Client: What stands out in this site is a glutamate in a loop beside a strand of greasy and basic residues. The target is a DUF2188 domain-containing protein from Burkholderia stabilis, and the binder is a nanobody. All of this, structures and outcomes alike, is computed, not measured at the bench.
Target sequence: MTTSSSLLSQAPPALHVFEQDGGWHWGITIPRAIGSGFKLIAYSEHIFSAEDTAQRDGDRALASIVASDGH
Starting nanobody: QVQLVESGGGLVQPGGSLRLSCAASGFSIDDGAVGWYRQAPGKQRELVARFFSDDPPRYADSVKGRFTISGDNAKNTVYLQMNSLKPEDTAVYYCNAIFAVYNGYVTVYRYWGQGTQVTVSS

Here is the predicted structure of the unmutated complex.
């Protein structure tokens, strides 16, 4: 885990909620530290039947990532 | 464009071994989660093994100790080494990836290969 001062030099994680194959999913990305592009750092293992349920679960995951990376 | 191409399936006797390959293009296997799922006739698709970044590989309990997932970044390919195969392992095995793509905005995809049949029979 990067310290809080190291985190200030990177863009924050971003949550993406998307529909695929009749179900809802989420993924969380950060920009790459070197070069261009984005790195996936978390994703939903569960397939949600509704967008709002996926959003809520993804919001919890994002909050957990931000909290554990804080200090 | 994104592609996942599975290979290595076939017919094998109980106790035998197979090695499945999933060749990826359009993204780096280092940039996402790549894994294997399987679906037997009349059953739901289930996770078998998953390879994700620097995390230790994750396995279904039914395959622990028998199956090994690994990656070759130079070939952008994920392998599933299946040892001590049982009739219960008979299924279509699918490669699955979840990854991010940037083309002016970030999009996250979950993408499936076409599947490869594994049949374990006397």

Consultant: That glutamate is the target's E45. Nearby are the target's L40, I41 and Y43, its basic R32 and K39, and a second patch formed by H16, F18, Q20, H25 and F38. Numbers run sequentially along each chain, so they aren't standard antibody numbers. In the starting model, the binder's R50 and R58 in CDR2 both pair with the target's E45, D31 in CDR1 pairs with the target's R32, and CDR3 covers the second patch.

Client: Begin in CDR3, where the binder's V106 rests on the target's H16 and F38. Is V106T predicted to strengthen or weaken binding?

Consultant: Neither; predicted binding stays about the same, so V106 remains. T106 keeps both contacts. Threonine is close to valine in size, which probably explains why so little changes, even though it is more polar.

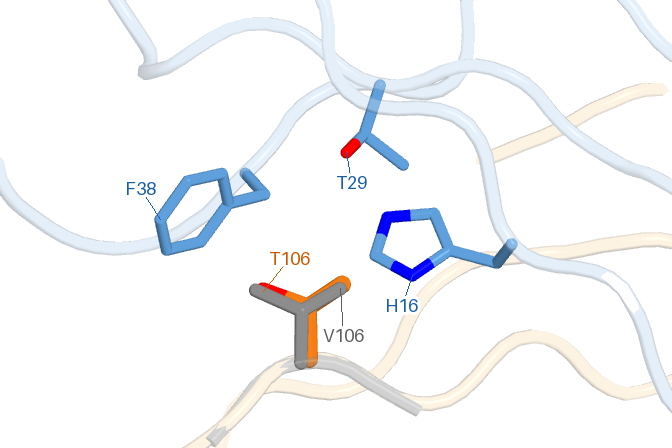
V106T in close-up, with the old side chain gray, the new one orange and the target's H16, T29 and F38 blue. Only one of the repeated predictions is pictured each time, with dashes for its possible hydrogen bonds; the text counts only contacts that most of the models share.

Client: Next is CDR1, where the binder's G32 only grazes the target's L40. True or false: against the best design so far, G32A favors binding.

Consultant: True, as a prediction, and the gain is large, so G32A is carried forward. A32 itself touches L40 no more than glycine does. The new contacts come from its neighbors: D30 gains a backbone hydrogen bond to the target's K39, and D31 now lies against K39. Alanine is less flexible than glycine, so it may steady the loop.

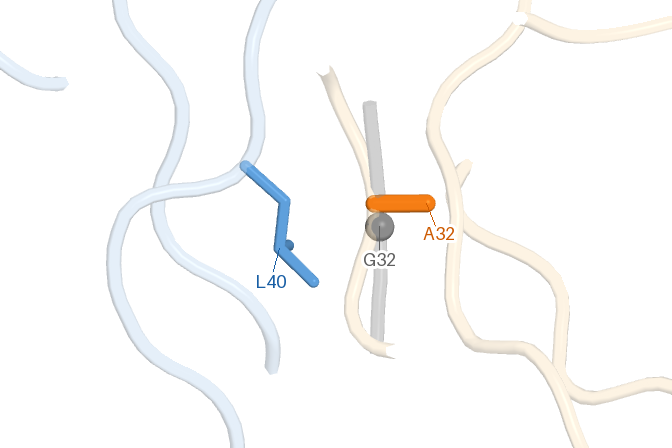
G32A in close-up, with the target's L40.

Client: A100 in CDR3 sits lightly near the target's T29 and F38. Is A100L worth pursuing for binding?

Consultant: No, it is predicted to bind far worse, and A100 stays. The model no longer places L100 against the target with any certainty, so there are no new contacts to compare. Leucine's extra bulk may not fit at this spot.

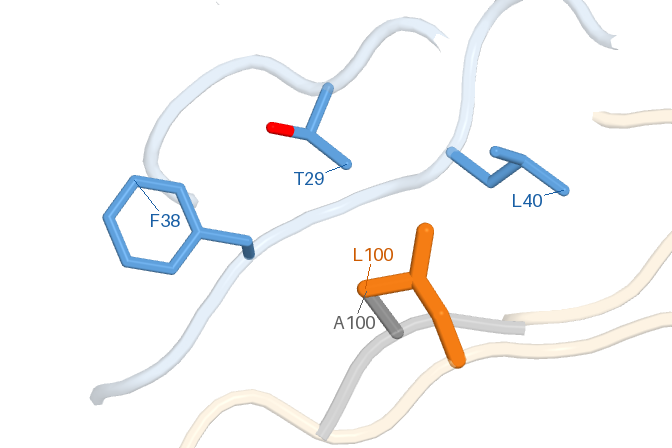
A100L in close-up, with the target's T29, F38 and L40.

Client: Back in CDR1, D31 pairs with the target's R32, lies along K39 and shares a backbone-to-backbone hydrogen bond with L40. How does D31N change affinity?

Consultant: It probably leaves it unchanged, so the best design so far keeps D31. N31 gives up the salt bridge but forms a hydrogen bond to R32, still lies on K39, reaches F38 and keeps the backbone link to L40. The new hydrogen bond may make up for the lost charge.

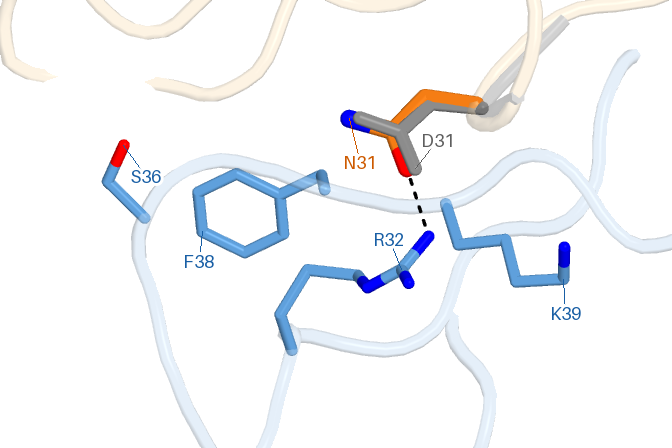
D31N in close-up, with the target's R32, S36, F38 and K39.

Client: Now two mutations together, F52M + V108I. F52 in CDR2 covers the target's L40, I41, A42 and Y43, while V108 in CDR3 sits on H16 and F18. Is the pair predicted to strengthen or weaken binding?

Consultant: Predicted to strengthen it, and both mutations are carried forward. M52 touches only I41 and Y43, fewer residues than before, and I108 keeps the same two partners as valine. Elsewhere, the binder's D54 gains a salt bridge with the target's K39, and R110 settles on Q20. The added charge pair may help, but this round can't say which mutation deserves the credit.

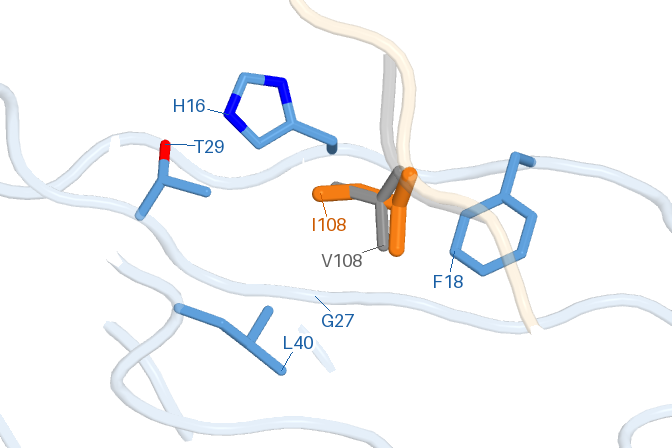
V108I in close-up, with the target's H16, F18, G27, T29 and L40.

Client: T107, also in CDR3, has no lasting contact with the target. True or false: T107G favors binding.

Consultant: False; it is predicted to disfavor binding, so T107 stays. G107 makes no lasting contact either, so the contacts don't explain the loss.

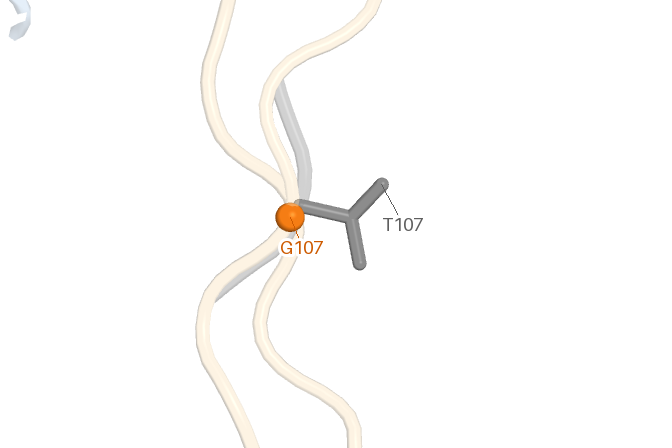
T107G in close-up, where no target residue is close enough to be drawn.

Client: A broader change: S53Y + D55T in CDR2 with Y102M + R110K in CDR3. S53 grazes the target's K39, D55 touches nothing steadily, and Y102 lies on F38. R110 rests on F18, Q20 and H25 and has a backbone hydrogen bond to Q20. Is this worth pursuing for binding?

Consultant: No, it is predicted to bind far worse, and none of the four is kept. The model loses any dependable placement of the new side chains. Y102M does remove an aromatic ring from beside F38, which could hurt, but four simultaneous mutations can't be separated.

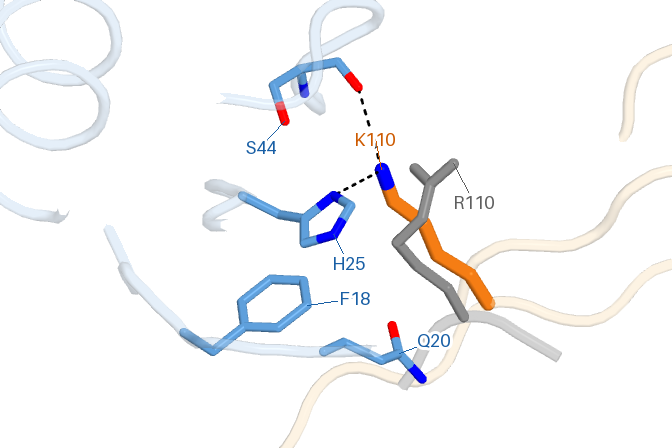
R110K in close-up, with the target's F18, Q20, H25 and S44.

Client: Another four: A33L in CDR1, D54F + R58K in CDR2 and V106L in CDR3. A33 sits on the target's Y43, D54 pairs with K39, R58 pairs with E45, and V106 rests on H16 and F38. How does the set change affinity?

Consultant: It probably leaves it unchanged, so the best design so far stands. L33 spreads over L40, I41, A42 and Y43, F54 moves onto I41, and L106 adds T29 to its old partners. Against that, the salt bridges to K39 and E45 are gone, and the binder's R50 loses its contacts with Y43. The greasy gains may roughly offset the polar losses.

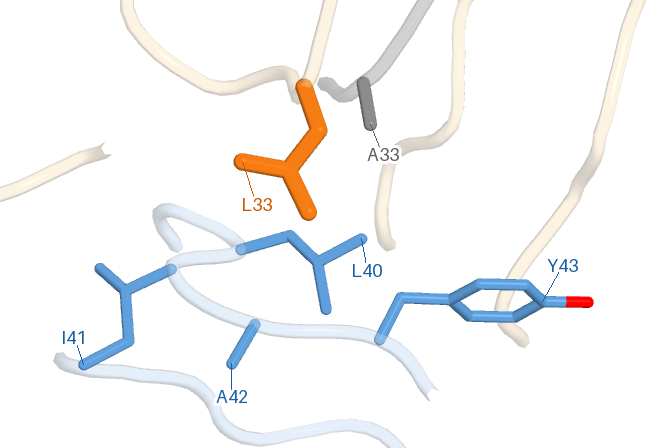
A33L in close-up, with the target's L40, I41, A42 and Y43.

Client: What about M52L + V106P? M52 is on the target's I41 and Y43, and V106 on H16 and F38. Is the pair predicted to strengthen or weaken binding?

Consultant: Predicted to weaken it, by a wide margin, so neither is kept. L52 trades Y43 for L40, while P106 holds both of its old contacts. In CDR1, D30 loses a salt bridge with the target's R32, though D31 now leans on that residue. Losing that charge pair may contribute, but these shifts look modest beside so large a drop.

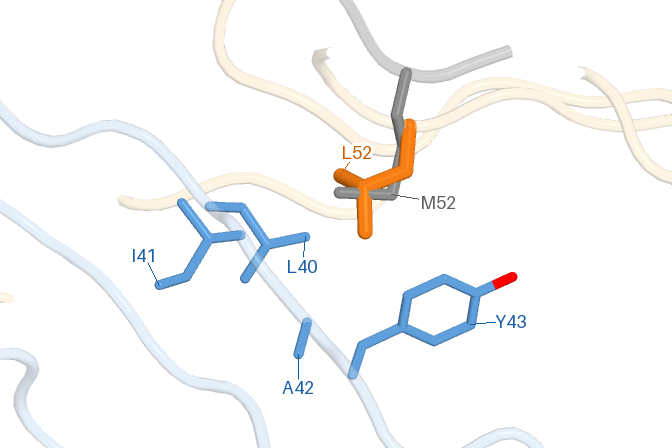
M52L in close-up, with the target's L40, I41, A42 and Y43.

Client: Then A33F + D54Q, starting again from A33 on the target's Y43 and D54 paired with K39. True or false: the pair favors binding.

Consultant: False; it is predicted to disfavor binding, and both are dropped. F33 reaches L40, I41 and A42 but leaves Y43, and M52 also lets go of Y43. Q54 merely grazes K39. Glutamine carries no charge, so it can't replace the salt bridge, which may be part of the loss.

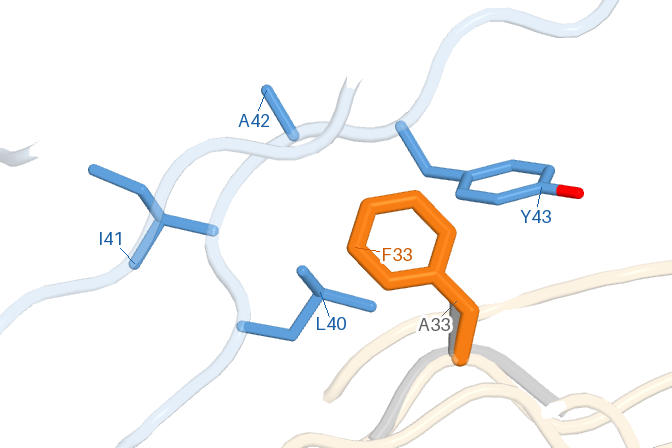
A33F in close-up, with the target's L40, I41, A42 and Y43.

Client: D31Y + Y109D changes CDR1 and CDR3 together. D31 pairs with the target's R32, and Y109 only brushes Q20. Is it worth pursuing for binding?

Consultant: No, it is predicted to bind far worse, so D31 and Y109 stay. Y31 still lies on R32 and K39 and keeps the backbone link to L40, but the salt bridge is gone. D30 also loses its links to R32 and K39, and R110 comes off F18. Lost charge pairing in CDR1 is a plausible factor, yet D31N gave up D31's own salt bridge at little predicted cost, so that loss alone seems too small an explanation.

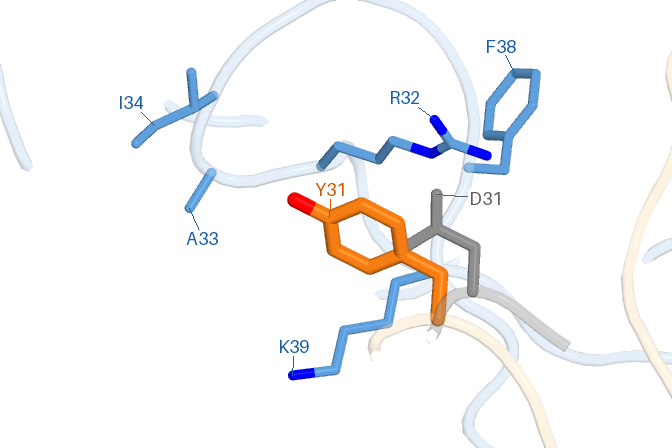
D31Y in close-up, with the target's R32, A33, I34, F38 and K39.

Client: Next, V106T + R110Y, both in CDR3. V106 touches the target's H16 and F38, and R110 touches F18, Q20 and H25. How does the pair change affinity?

Consultant: It probably lowers it a great deal, and neither is carried forward. T106 keeps H16 but loses F38. Y110 keeps the backbone hydrogen bond to Q20 and the contact with H25, but not F18. V106T made little difference alone in the starting design, so suspicion leans toward R110Y, though the background has changed since.

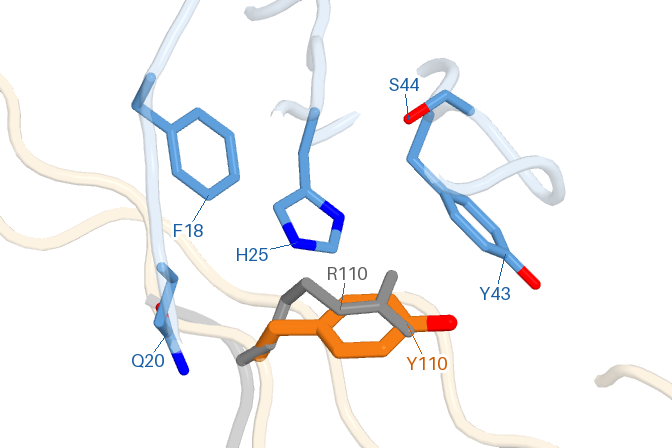
R110Y in close-up, with the target's F18, Q20, H25, Y43 and S44.

Client: Four more in CDR3: G104Y + Y105G + T107I + R110P. The first three positions have no steady contact with the target. Is the set predicted to strengthen or weaken binding?

Consultant: Predicted to weaken it, severely, so the best design so far is unchanged. The three new residues at 104, 105 and 107 still find no steady partner. P110 keeps only a contact with Q20, losing F18, H25 and the backbone hydrogen bond. Proline's backbone is less able to form such bonds, which may matter here, but the round doesn't isolate it.

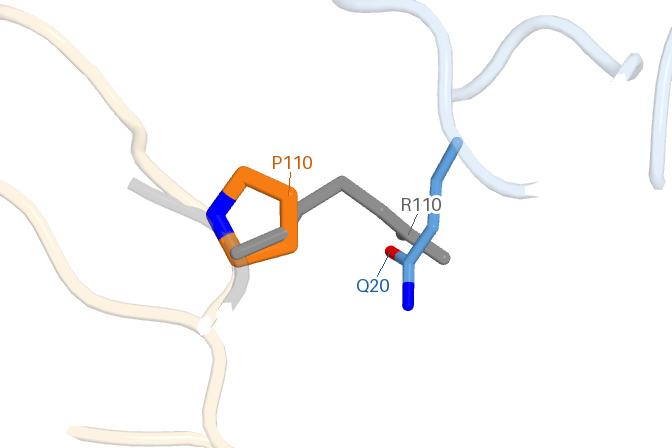
R110P in close-up, the old binder laid onto the new pose, with the target's Q20.

Client: Now D31W + R110G, which replaces the binder's partner for the target's R32 and its arginine beside F18, Q20 and H25. True or false: it favors binding.

Consultant: False; it is predicted to disfavor binding strongly, and both original residues remain. The model can't settle on a trustworthy position for either new side chain. The pair swaps an acid for a bulky ring and removes a long side chain altogether; either could be to blame.

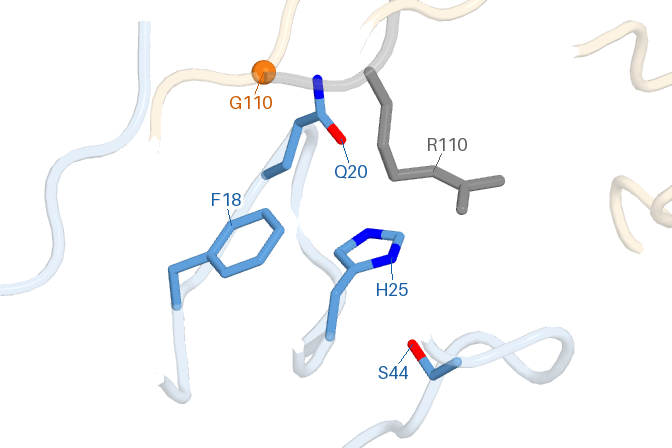
R110G in close-up, with the target's F18, Q20, H25 and S44.

Client: Another CDR3 set: A100P + V106P + T107G + I108V. The last returns position 108 to its starting residue. A100 grazes the target's T29 and F38, V106 sits on H16 and F38, T107 has no steady contact, and I108 is on H16 and F18. Is it worth pursuing for binding?

Consultant: Yes, it is predicted to bind better, and all four are carried forward. P100 now rests on F38 and K39. P106 keeps F38 and gains a backbone hydrogen bond to H16, G107 comes close to H16, and V108 adds G27 and L40 to its old partners. Proline is rigid, so the two prolines may help hold the loop in shape. T107G was unfavorable alone and V106P was part of a losing pair, so the benefit appears to depend on the combination.

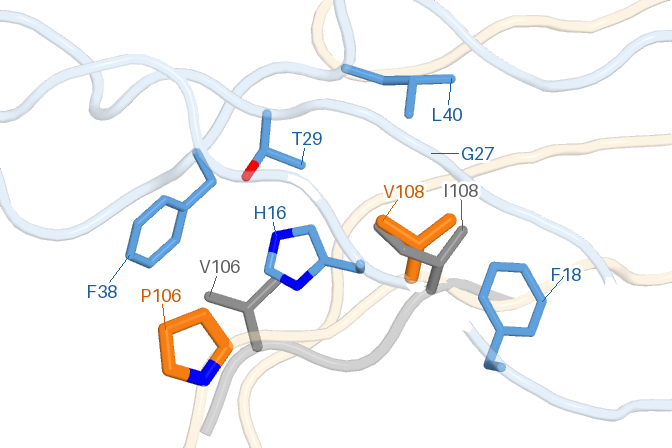
I108V and V106P in close-up, with the target's H16, F18, G27, T29, F38 and L40.

Client: A33 again, still on the target's Y43, but this time A33I alone. How does it change affinity?

Consultant: It probably lowers it a great deal, so A33 stays. I33 actually gains contacts, touching L40 and A42 as well as Y43, so the contacts don't explain the loss. Crowding from the larger side chain is one possibility.

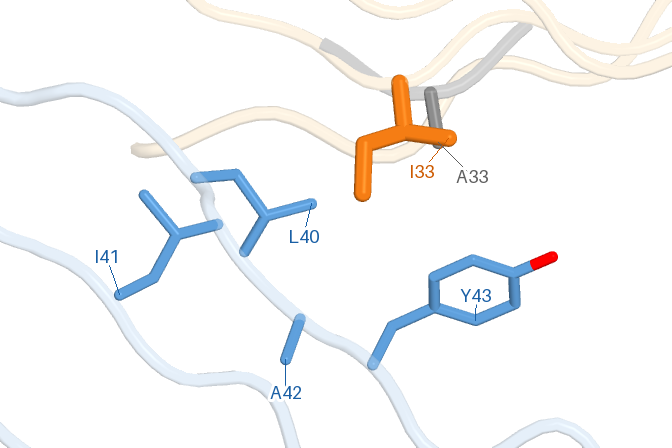
A33I in close-up, with the target's L40, I41, A42 and Y43.

Client: R50Y + Y109T joins CDR2 and CDR3. R50 lies on the target's Y43 and hydrogen-bonds to it, while Y109 brushes F18 and Q20. Is the pair predicted to strengthen or weaken binding?

Consultant: Predicted to weaken it, by a wide margin, and neither is kept. Y50 still lies on Y43 but loses the hydrogen bond. T109 gains one to Q20, yet R110 comes away from F18 and H25, and S53 loses its backbone bond to K39. The polar loss at Y43 may contribute, but the two mutations aren't separated.

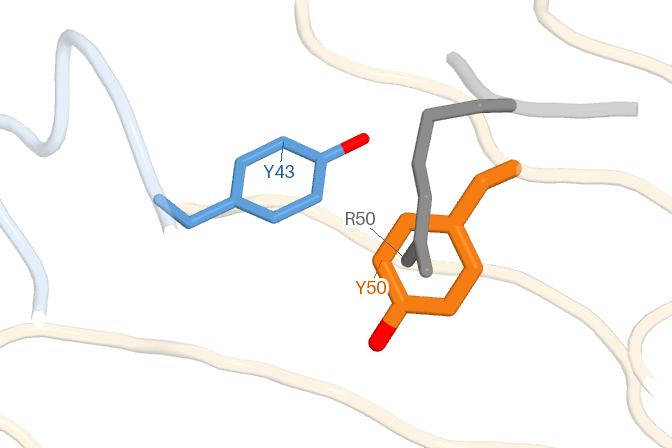
R50Y in close-up, with the target's Y43.

Client: R58K + G107I, then. R58 pairs with the target's E45, and G107 lightly touches H16. True or false: the pair favors binding.

Consultant: False; it is predicted to disfavor binding, so R58 and G107 stay. K58 only skims E45, and I107 loses its touch on H16. Lysine is positively charged too, so charge alone seems not to preserve the pairing. V108 also leaves G27 and R110 leaves F18, so the blame can't be assigned.

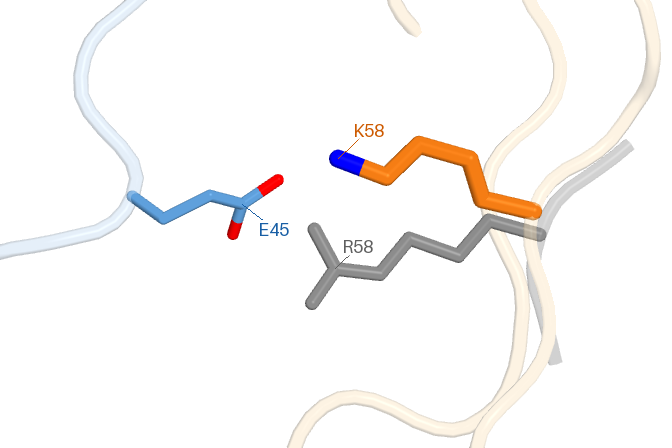
R58K in close-up, with the target's E45.

Client: And P106R + R110K? P106 has its backbone bond to the target's H16 and rests on F38. R110 lies on F18 and H25, with a side-chain hydrogen bond to H25 and a backbone one to Q20. Is the pair worth pursuing for binding?

Consultant: No, it is predicted to bind worse, and both are dropped. R106 keeps F38 but loses the bond to H16. K110 keeps F18, H25 and the backbone bond to Q20, but not the side-chain bond to H25. Two lost hydrogen bonds may account for the drop, without showing which counts more.

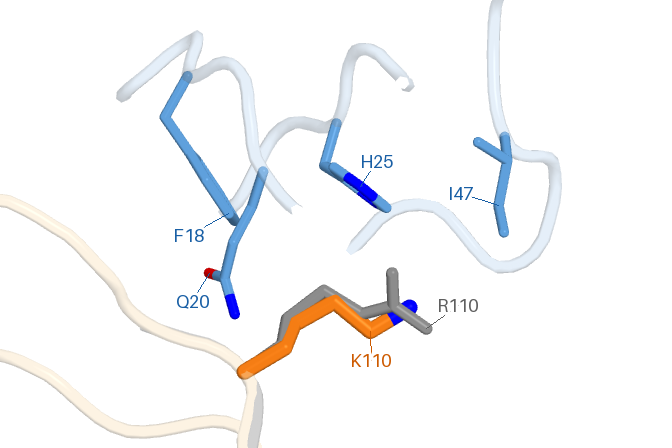
R110K in close-up, with the target's F18, Q20, H25 and I47.

Client: Which design comes out on top overall?

Consultant: The one carrying G32A, F52M, A100P, V106P and T107G, with V108 as in the start. It is predicted to be far better than the starting design, though whether it really binds is unknown.
Best design overall: QVQLVESGGGLVQPGGSLRLSCAASGFSIDDAAVGWYRQAPGKQRELVARFMSDDPPRYADSVKGRFTISGDNAKNTVYLQMNSLKPEDTAVYYCNAIFPVYNGYPGVYRYWGQGTQVTVSS

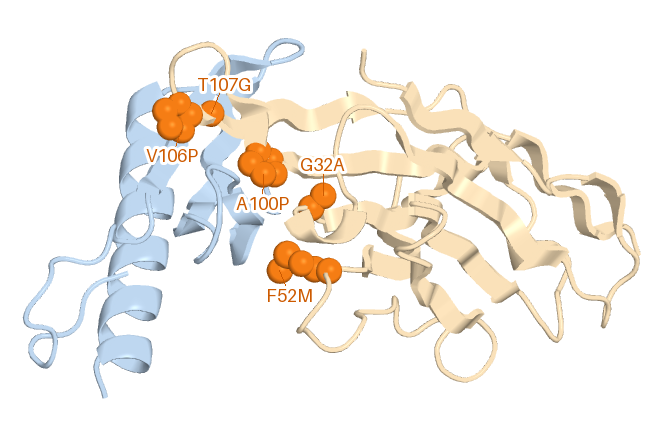
The whole complex, target pale blue and binder pale orange, with the side chains that differ from the start as orange spheres.

Client: So what does this target want from a binder?

Consultant: The predictions favor three linked zones. In CDR1, they favor acids at 30 and 31 facing the target's R32 and K39. Asparagine is tolerated at 31, while tyrosine and tryptophan appear only in losing pairs. Alanine beats glycine at 32, and small alanine suits 33: isoleucine fails there alone, phenylalanine loses in a pair, and leucine merely breaks even in a set.

In CDR2, the best model has methionine at 52 over L40, I41 and Y43, R50 on Y43, D54 paired with K39 and R58 paired with E45. Replacing these arginines never helps, although every such test includes other mutations. The case for D54 is softer, since a set that removes its charge comes out level.

In CDR3, the predictions favor a compact, greasy surface against H16, F18 and F38, with proline at 100 and 106 and valine at 108. Leucine at 100 is the clearest thing to avoid. Proline at 106 and glycine at 107 are favored only within their winning combination. R110 is worth keeping beside F18, Q20 and H25: lysine, tyrosine, proline and glycine all appear there in losing designs, though never alone. More contact isn't automatically better, as A33I shows.